Tuning a nanobody against a Pedobacter LuxR-type protein

The starting design was a 115-residue nanobody that set its three binding loops against strands, loops and a helix of an HTH luxR-type domain-containing protein from Pedobacter.

Target sequence: MNEPGFQLSYFTRLKLSASEEWRWYSSSLKILARDAQNNVSHVLIYSFPMQLDANVKRKLERLQADQLFMLRHADRFDTLTSREREILQHQASGKTAQESADALFISEQTVKTHRKNIRAKLDSPSLPVLFQFARAFDLV

Starting nanobody: EVQLVESGGGLVQAGESLRLSCAASGSLFIALDVGWYRQPPGKQREGVAAIALFAGAEYAESVKGRFAISKANAKNTVYLQMNSLRPEDTAVYYCKVIDLNGNYWGQGTQVTVSS

This is the structural model for those sequences.
Amino acid sequence: MNEPGFQLSYFTRLKLSASEEWRWYSSSLKILARDAQNNVSHVLIYSFPMQLDANVKRKLERLQADQLFMLRHADRFDTLTSREREILQHQASGKTAQESADALFISEQTVKTHRKNIRAKLDSPSLPVLFQFARAFDLV
Amino acid sequence: EVQLVESGGGLVQAGESLRLSCAASGSLFIALDVGWYRQPPGKQREGVAAIALFAGAEYAESVKGRFAISKANAKNTVYLQMNSLRPEDTAVYYCKVIDLNGNYWGQGTQVTVSS
């Protein structure tokens, strides 16, 4: 059930006319109303332009990529248990399976089983993609 | 309830083109992301192309320059133009829509590219 007052904040690039450069905007989407079937019927979207230097623009491109990744993979990520998220956090932070096992007070083999289950749930991602899950969903 | 229906698949020879369509039956409210995914034989489903509300079109490296995604909002339809097809493009192609009211997948359409 989506709660009243749900709000999604994101960064986007827009070009207001063909003669203008692309600009970054800070945008928010807020749910205002739902119909009788609990479907979203009204939203408010508002955007504010941002003044950014080149270093900040590159960082914002990374943040937009992470937000987009989160949007596209939330349904898979939501299948992870709390323990699996802890183990993913450990793996993305550079812990070995033994170090993760020690931190969680479980066997190394149990950690390896959880790692296998995590990869299955996340559609067997490459190592860089697995790390992107951890970053985009704020585990690290 | 929204249902997505893909069409336009088939058997073609290498180097030919196909255009896939994905039409939504029912009401989408705000499609935050629309995209095409494919599952090659014996492999896992992989992303092909997508358009997000707050970003432009993105493509897998293996299809850049050959495929083009577009959408017709008035028709609730998303398209995938596939040019210069190769045998490795053989897969079941699925469309996916992330809407404020839910994530939806199509049933898939087979694309087979022969030498």

All structures and outcomes here were computed from predicted interfaces rather than measured. Numbering runs sequentially along each chain.

In CDR1, the nanobody's F29 and I30 lay against target V43. In CDR2, F54 sat between the target strand carrying Y10 and T12 and the helix carrying Q64, L68 and L71. In CDR3, L100 and N101 met target V40. Nanobody D33 and E58 formed salt bridges with target R72, as did K96 with target D75. Below, changed positions belong to the nanobody and their contact partners to the target.

The first variant changed L to Y at position 32, A to W at 50 and F to V at 54. L32 had touched L71, A50 had grazed R72, and F54 had spanned strand and helix. Affinity was estimated to be far lower than that of the starting design. No reliable pose emerged, perhaps reflecting crowding or loss of the ring at 54.

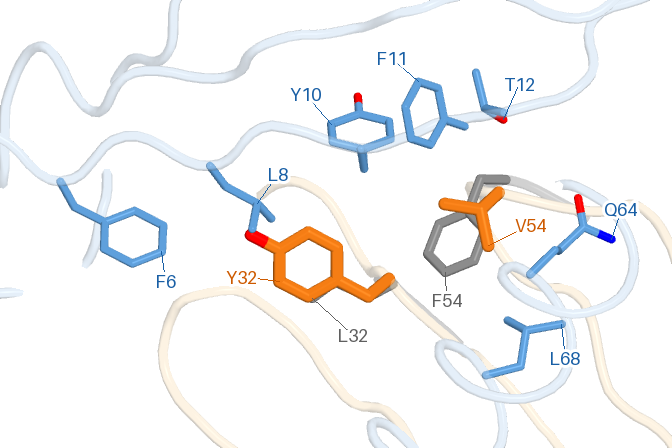
F to V at 54 and L to Y at 32 near target Y10, T12 and L68, with old side chains gray, new ones orange and target residues blue. Throughout, dashed lines are the polar contacts of just the one model drawn; the text follows the consensus of the predictions, so the two can differ.

Next came I to D at position 30, D to F at 33 and L to A at 100. I30 had touched V43, D33 had paired with R72, and L100 had met L29 and V40. The prediction flagged a large affinity loss. Placement was uncertain, plausibly because hydrophobic packing and a salt bridge were removed together.

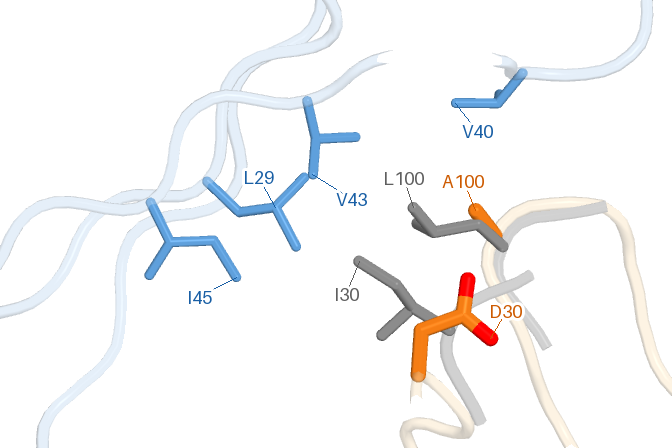
L to A at 100 and I to D at 30, overlaid on the earlier pose near target L29, V40 and V43.

A CDR2 variant changed A to Q at position 52, F to P at 54 and A to G at 55, all beside L68. Binding was expected to decrease sharply. No dependable complex formed in the model; proline and glycine may have reshaped the loop.

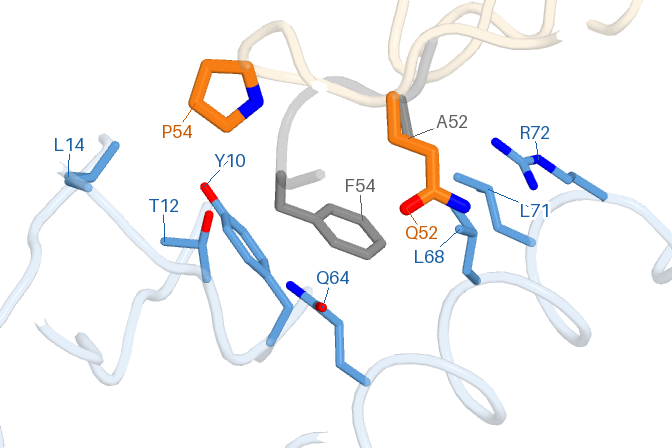
F to P at 54 and A to Q at 52, overlaid on the earlier pose near target Y10, L68 and R72.

A to Q at position 52 was then combined with E to I at 58 and N to K at 101. A52 had grazed the helix, E58 had paired with R72, and N101 had hydrogen-bonded to the V40 backbone. Estimated affinity fell far below that of the start. The pose was unresolved, and the lost acid and added positive charge may have suited this arginine-bearing surface poorly.

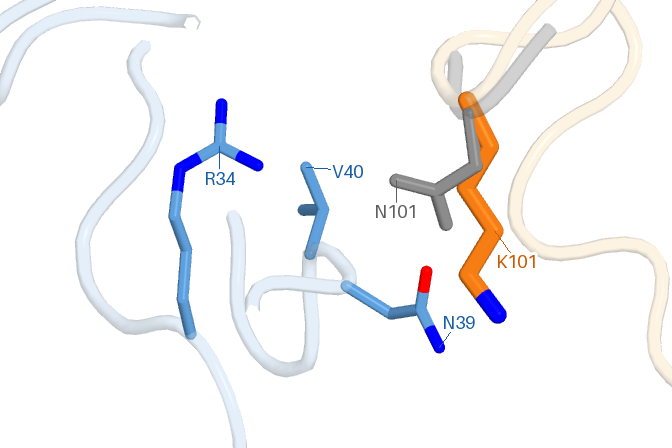
N to K at 101, overlaid on the earlier pose near target R34, N39 and V40.

Another variant changed F to L at position 29, F to T at 54 and A to G at 55. F29 had covered V40, S41 and V43, while the other two shared L68. A large affinity loss was flagged in the prediction. No convincing pose was found, possibly because smaller side chains left gaps.

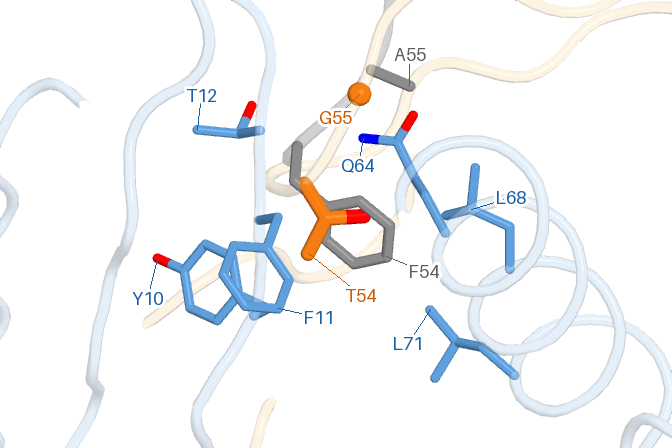
F to T at 54 and A to G at 55 near target Y10, Q64 and L68.

The next changes were F to Q at position 29, F to W at 54 and L to I at 100. F29 and L100 had shared V40, and F54 had lain between Y10 and the helix. Binding was expected to increase greatly, and this variant became the current lead. Q29 hydrogen-bonded to N39 and the V40 backbone, W54 reached L8 and Q67, and I100 met F6. Nanobody I30 shifted onto L29 and I31, while N101 lost its contacts. The larger ring and new hydrogen bonds probably helped, though their effects were not separated.

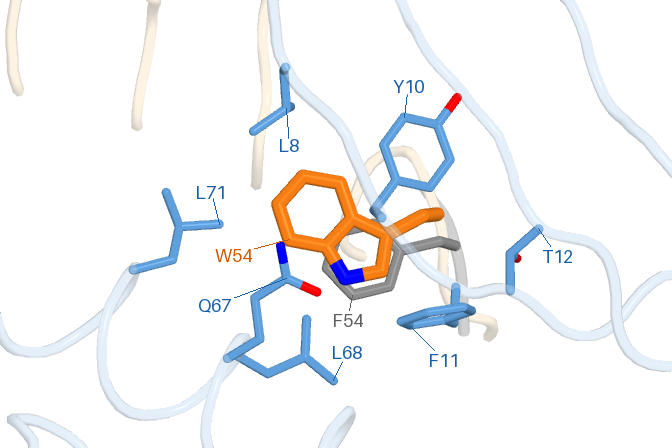
F to W at 54 among target L8, Y10, Q67, L68 and L71.

On this lead came Q to A at position 29, D to E at 33 and W to F at 54, altering partners of N39, R72 and Y10, respectively. Affinity was estimated to be far lower. The nanobody could not be placed reliably; the longer acid may have fitted poorly while two other side chains shrank.

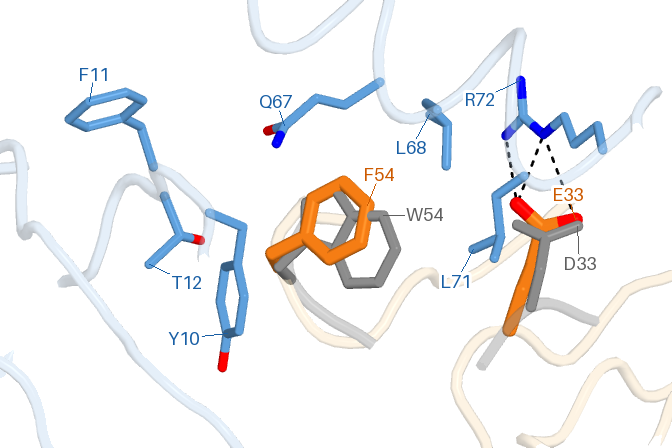
W to F at 54 and D to E at 33 near target Y10, L71 and R72.

The following variant changed L to S at position 53, I to L at 98 and N to F at 103. I98 had rested against L71 and R72, while L53 grazed L29 and N103 grazed D75. The prediction flagged a steep affinity loss. F103 met A74 and D75, but S53 had no steady partner, L98 kept only L71, and nanobody Q29 lost its hydrogen bond to N39. The losses apparently outweighed the gains.

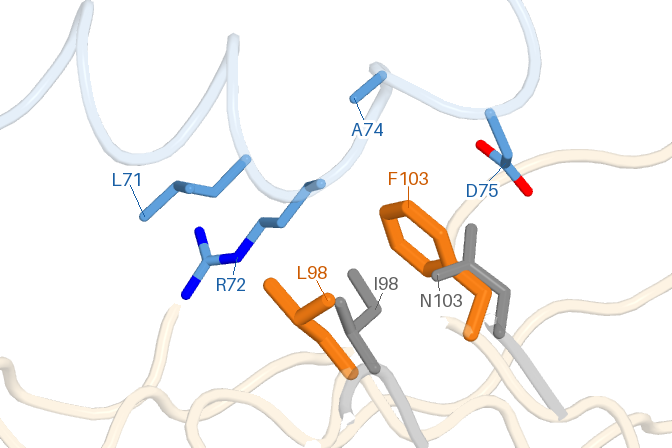
I to L at 98 and N to F at 103 near target L71, R72, A74 and D75.

L to P at position 32, D to G at 33 and A to S at 55 replaced partners of L71, R72 and L68. Binding was expected to drop far below that of the current lead. No trustworthy pose resulted, perhaps because CDR1 lost both its shape and its salt bridge.

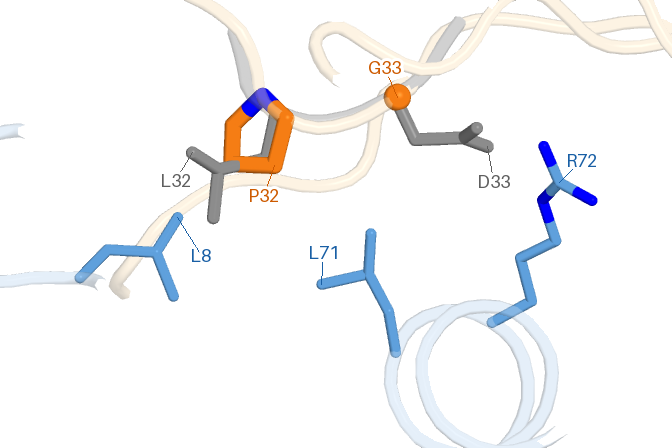
L to P at 32 and D to G at 33, overlaid on the earlier pose near target L71 and R72.

Next were I to K at position 51, A to F at 55 and N to L at 103. A55 had touched L68, while I51 and N103 only brushed R72 and D75. Estimated affinity was lower than that of the current lead. F55 added Q64 and L103 lay against D75, but nanobody K96 lost its salt bridge to D75, a plausible cost.

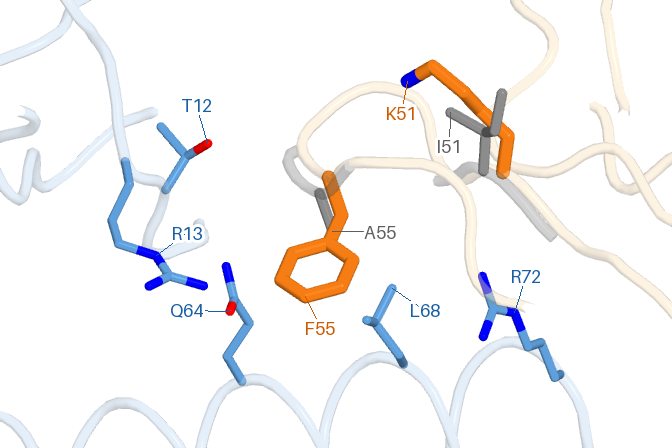
A to F at 55 and I to K at 51 near target Q64, L68 and R72.

Q to A at position 29 and W to F at 54 returned with I to L at 100, replacing partners of N39, L8 and F6. The prediction flagged an affinity loss. L100 gained L29, I31 and V40, but A29 made no steady contact, F54 missed L8, and nanobody I30 left L29 and I31. The new packing seemingly could not compensate.

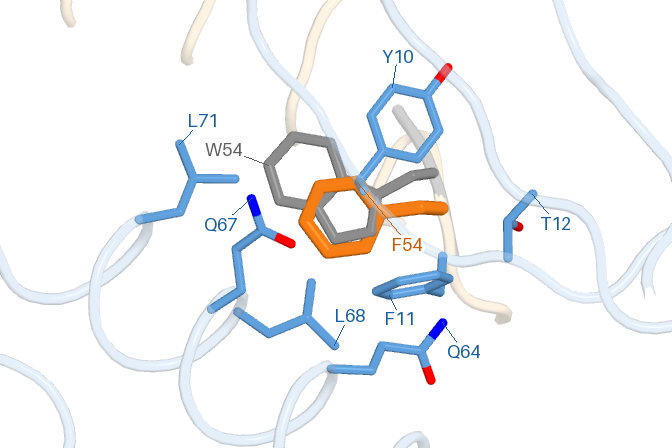
W to F at 54 near target Y10, T12, Q64 and L68.

Another variant changed L to I at position 32, D to F at 33 and I to F at 100, whose partners had been L71, R72 and F6. Binding was expected to decrease greatly. The pose was uncertain, as with every replacement of D33, suggesting without proving that this aspartate mattered.

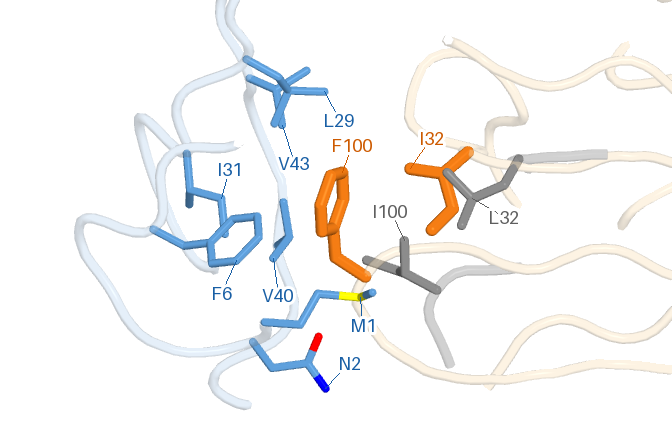
I to F at 100 and L to I at 32 near target F6, L29 and I31.

A to W at position 52, W to T at 54 and I to P at 98 altered residues facing the helix around L68, L71 and R72. Affinity was estimated to be far below the current lead's. No clear binding mode emerged; ring loss at 54, crowding or a distorted CDR3 could each have contributed.

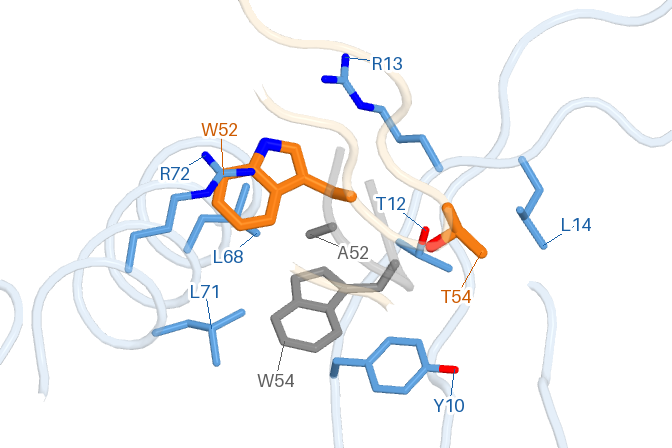
W to T at 54 and A to W at 52, overlaid on the earlier pose near target Y10, L68 and R72.

Then came I to L at position 51, I to A at 98 and I to M at 100. I51 had grazed R72, I98 had met L71 and R72, and I100 had touched F6. A large affinity loss was flagged in the model. M100 added I31, but A98 lost R72 and nanobody A55 left L68, suggesting poorer coverage of the helix.

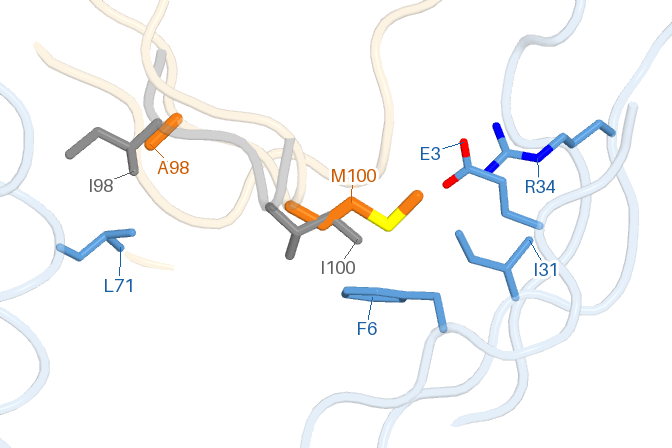
I to M at 100 and I to A at 98 near target F6, I31 and L71, with the old binder overlaid on the new pose.

Q to L at position 29, I to T at 30 and I to L at 100 followed. Q29 had bonded to N39 and V40, I30 had met L29 and I31, and I100 had touched F6. Binding was expected to fall steeply. L100 spread its contacts and T30 moved to V43, but position 29 disengaged, probably because a leucine side chain cannot hydrogen-bond.

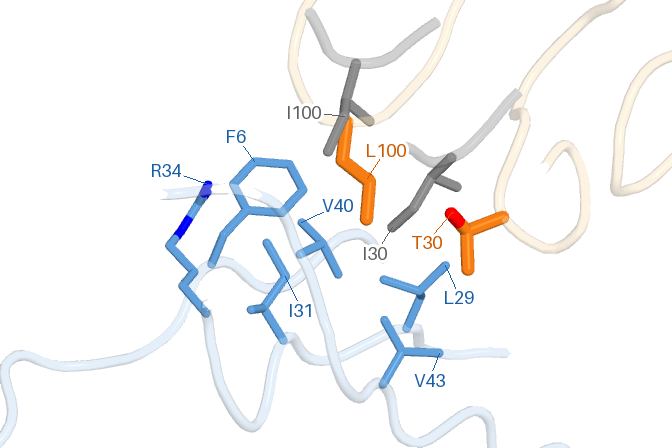
I to L at 100 and I to T at 30 near target F6, L29, I31 and V43.

The next variant changed W to F at position 54, A to M at 55 and E to P at 58, replacing two partners of L68 and one of R72. Estimated affinity was far lower than the current lead's. Placement was unreliable, perhaps through the combined loss of ring area and a salt bridge.

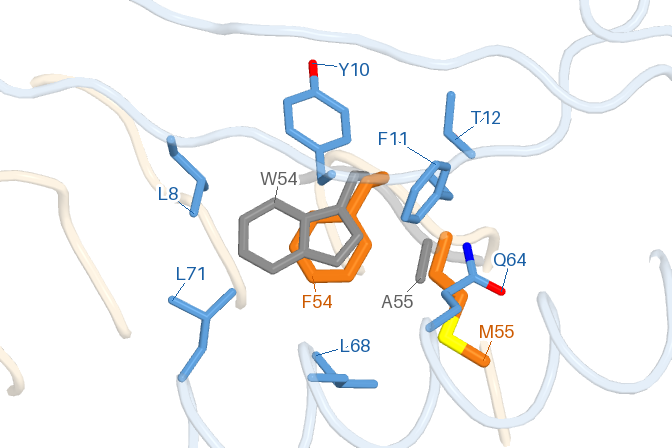
W to F at 54 and A to M at 55 near target L8, Y10 and L68.

L to Y at position 53, E to V at 58 and I to S at 100 replaced residues that had brushed L29, paired with R72 and touched F6. The prediction flagged a large affinity loss. No firm pose was available to explain it, though losing the acid and a hydrophobic contact may have mattered more than adding tyrosine.

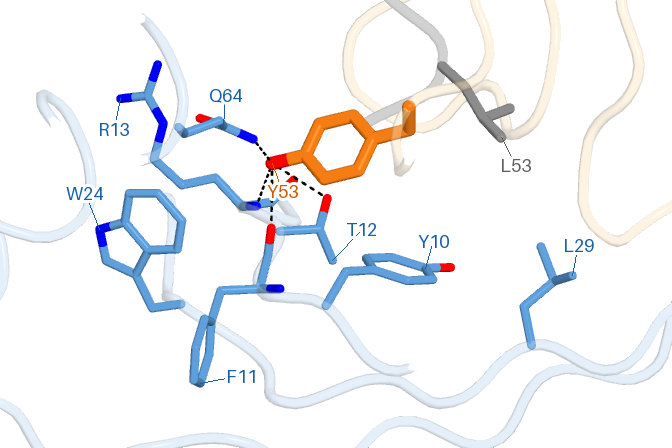
L to Y at 53 near target Y10, W24 and L29.

Another variant changed I to V at position 51, L to F at 53 and N to D at 101. I51 and L53 had only grazed R72 and L29, and N101 had no steady partner. Binding was expected to increase, and this variant became the current lead. V51 stayed marginal, F53 settled against L8, Y10 and L29, and D101 formed a salt bridge with R34. Engaging two underused positions probably explained the gain.

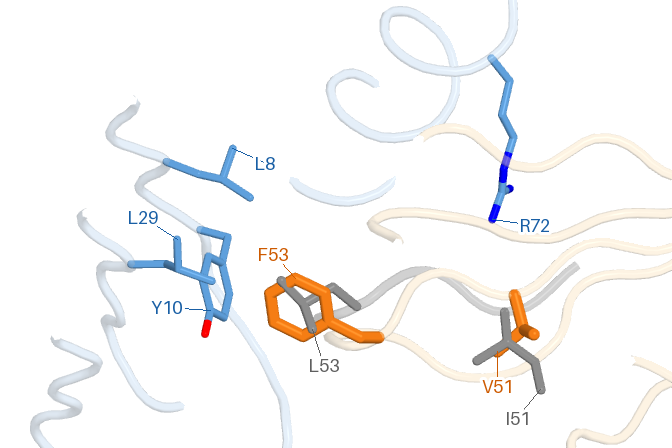
L to F at 53 and I to V at 51 near target L8, Y10, L29 and R72.

This was the best design overall, with a confidently modelled interface and far better predicted binding than the start. It carried the new residues Q29, V51, F53, W54, I100 and D101.

Final nanobody: EVQLVESGGGLVQAGESLRLSCAASGSLQIALDVGWYRQPPGKQREGVAAVAFWAGAEYAESVKGRFAISKANAKNTVYLQMNSLRPEDTAVYYCKVIDIDGNYWGQGTQVTVSS

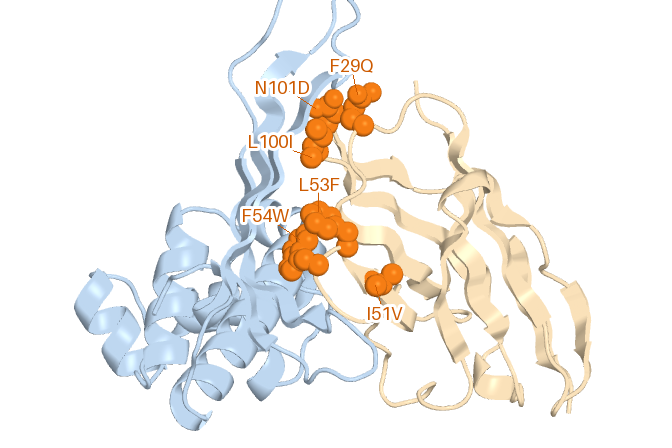
The final complex, with the target pale blue, the nanobody pale orange and side chains that differ from the start as orange spheres.

Because changes came in groups, preferences at single positions remained inferences. The predictions favored aromatic side chains at nanobody positions 53 and 54, especially tryptophan at 54, against target L8, Y10 and the neighboring helix. Around them they favored aliphatic packing from I30, L32, I98 and I100, a small A55, and a hydrogen-bonding glutamine at 29. They also favored complementary charges: acids at 33 and 58 for target R72, an acid at 101 for target R34, and lysine at 96 for target D75. They disfavored combinations that shrank position 54, removed the acids facing R72, or put proline or glycine into the contact loops.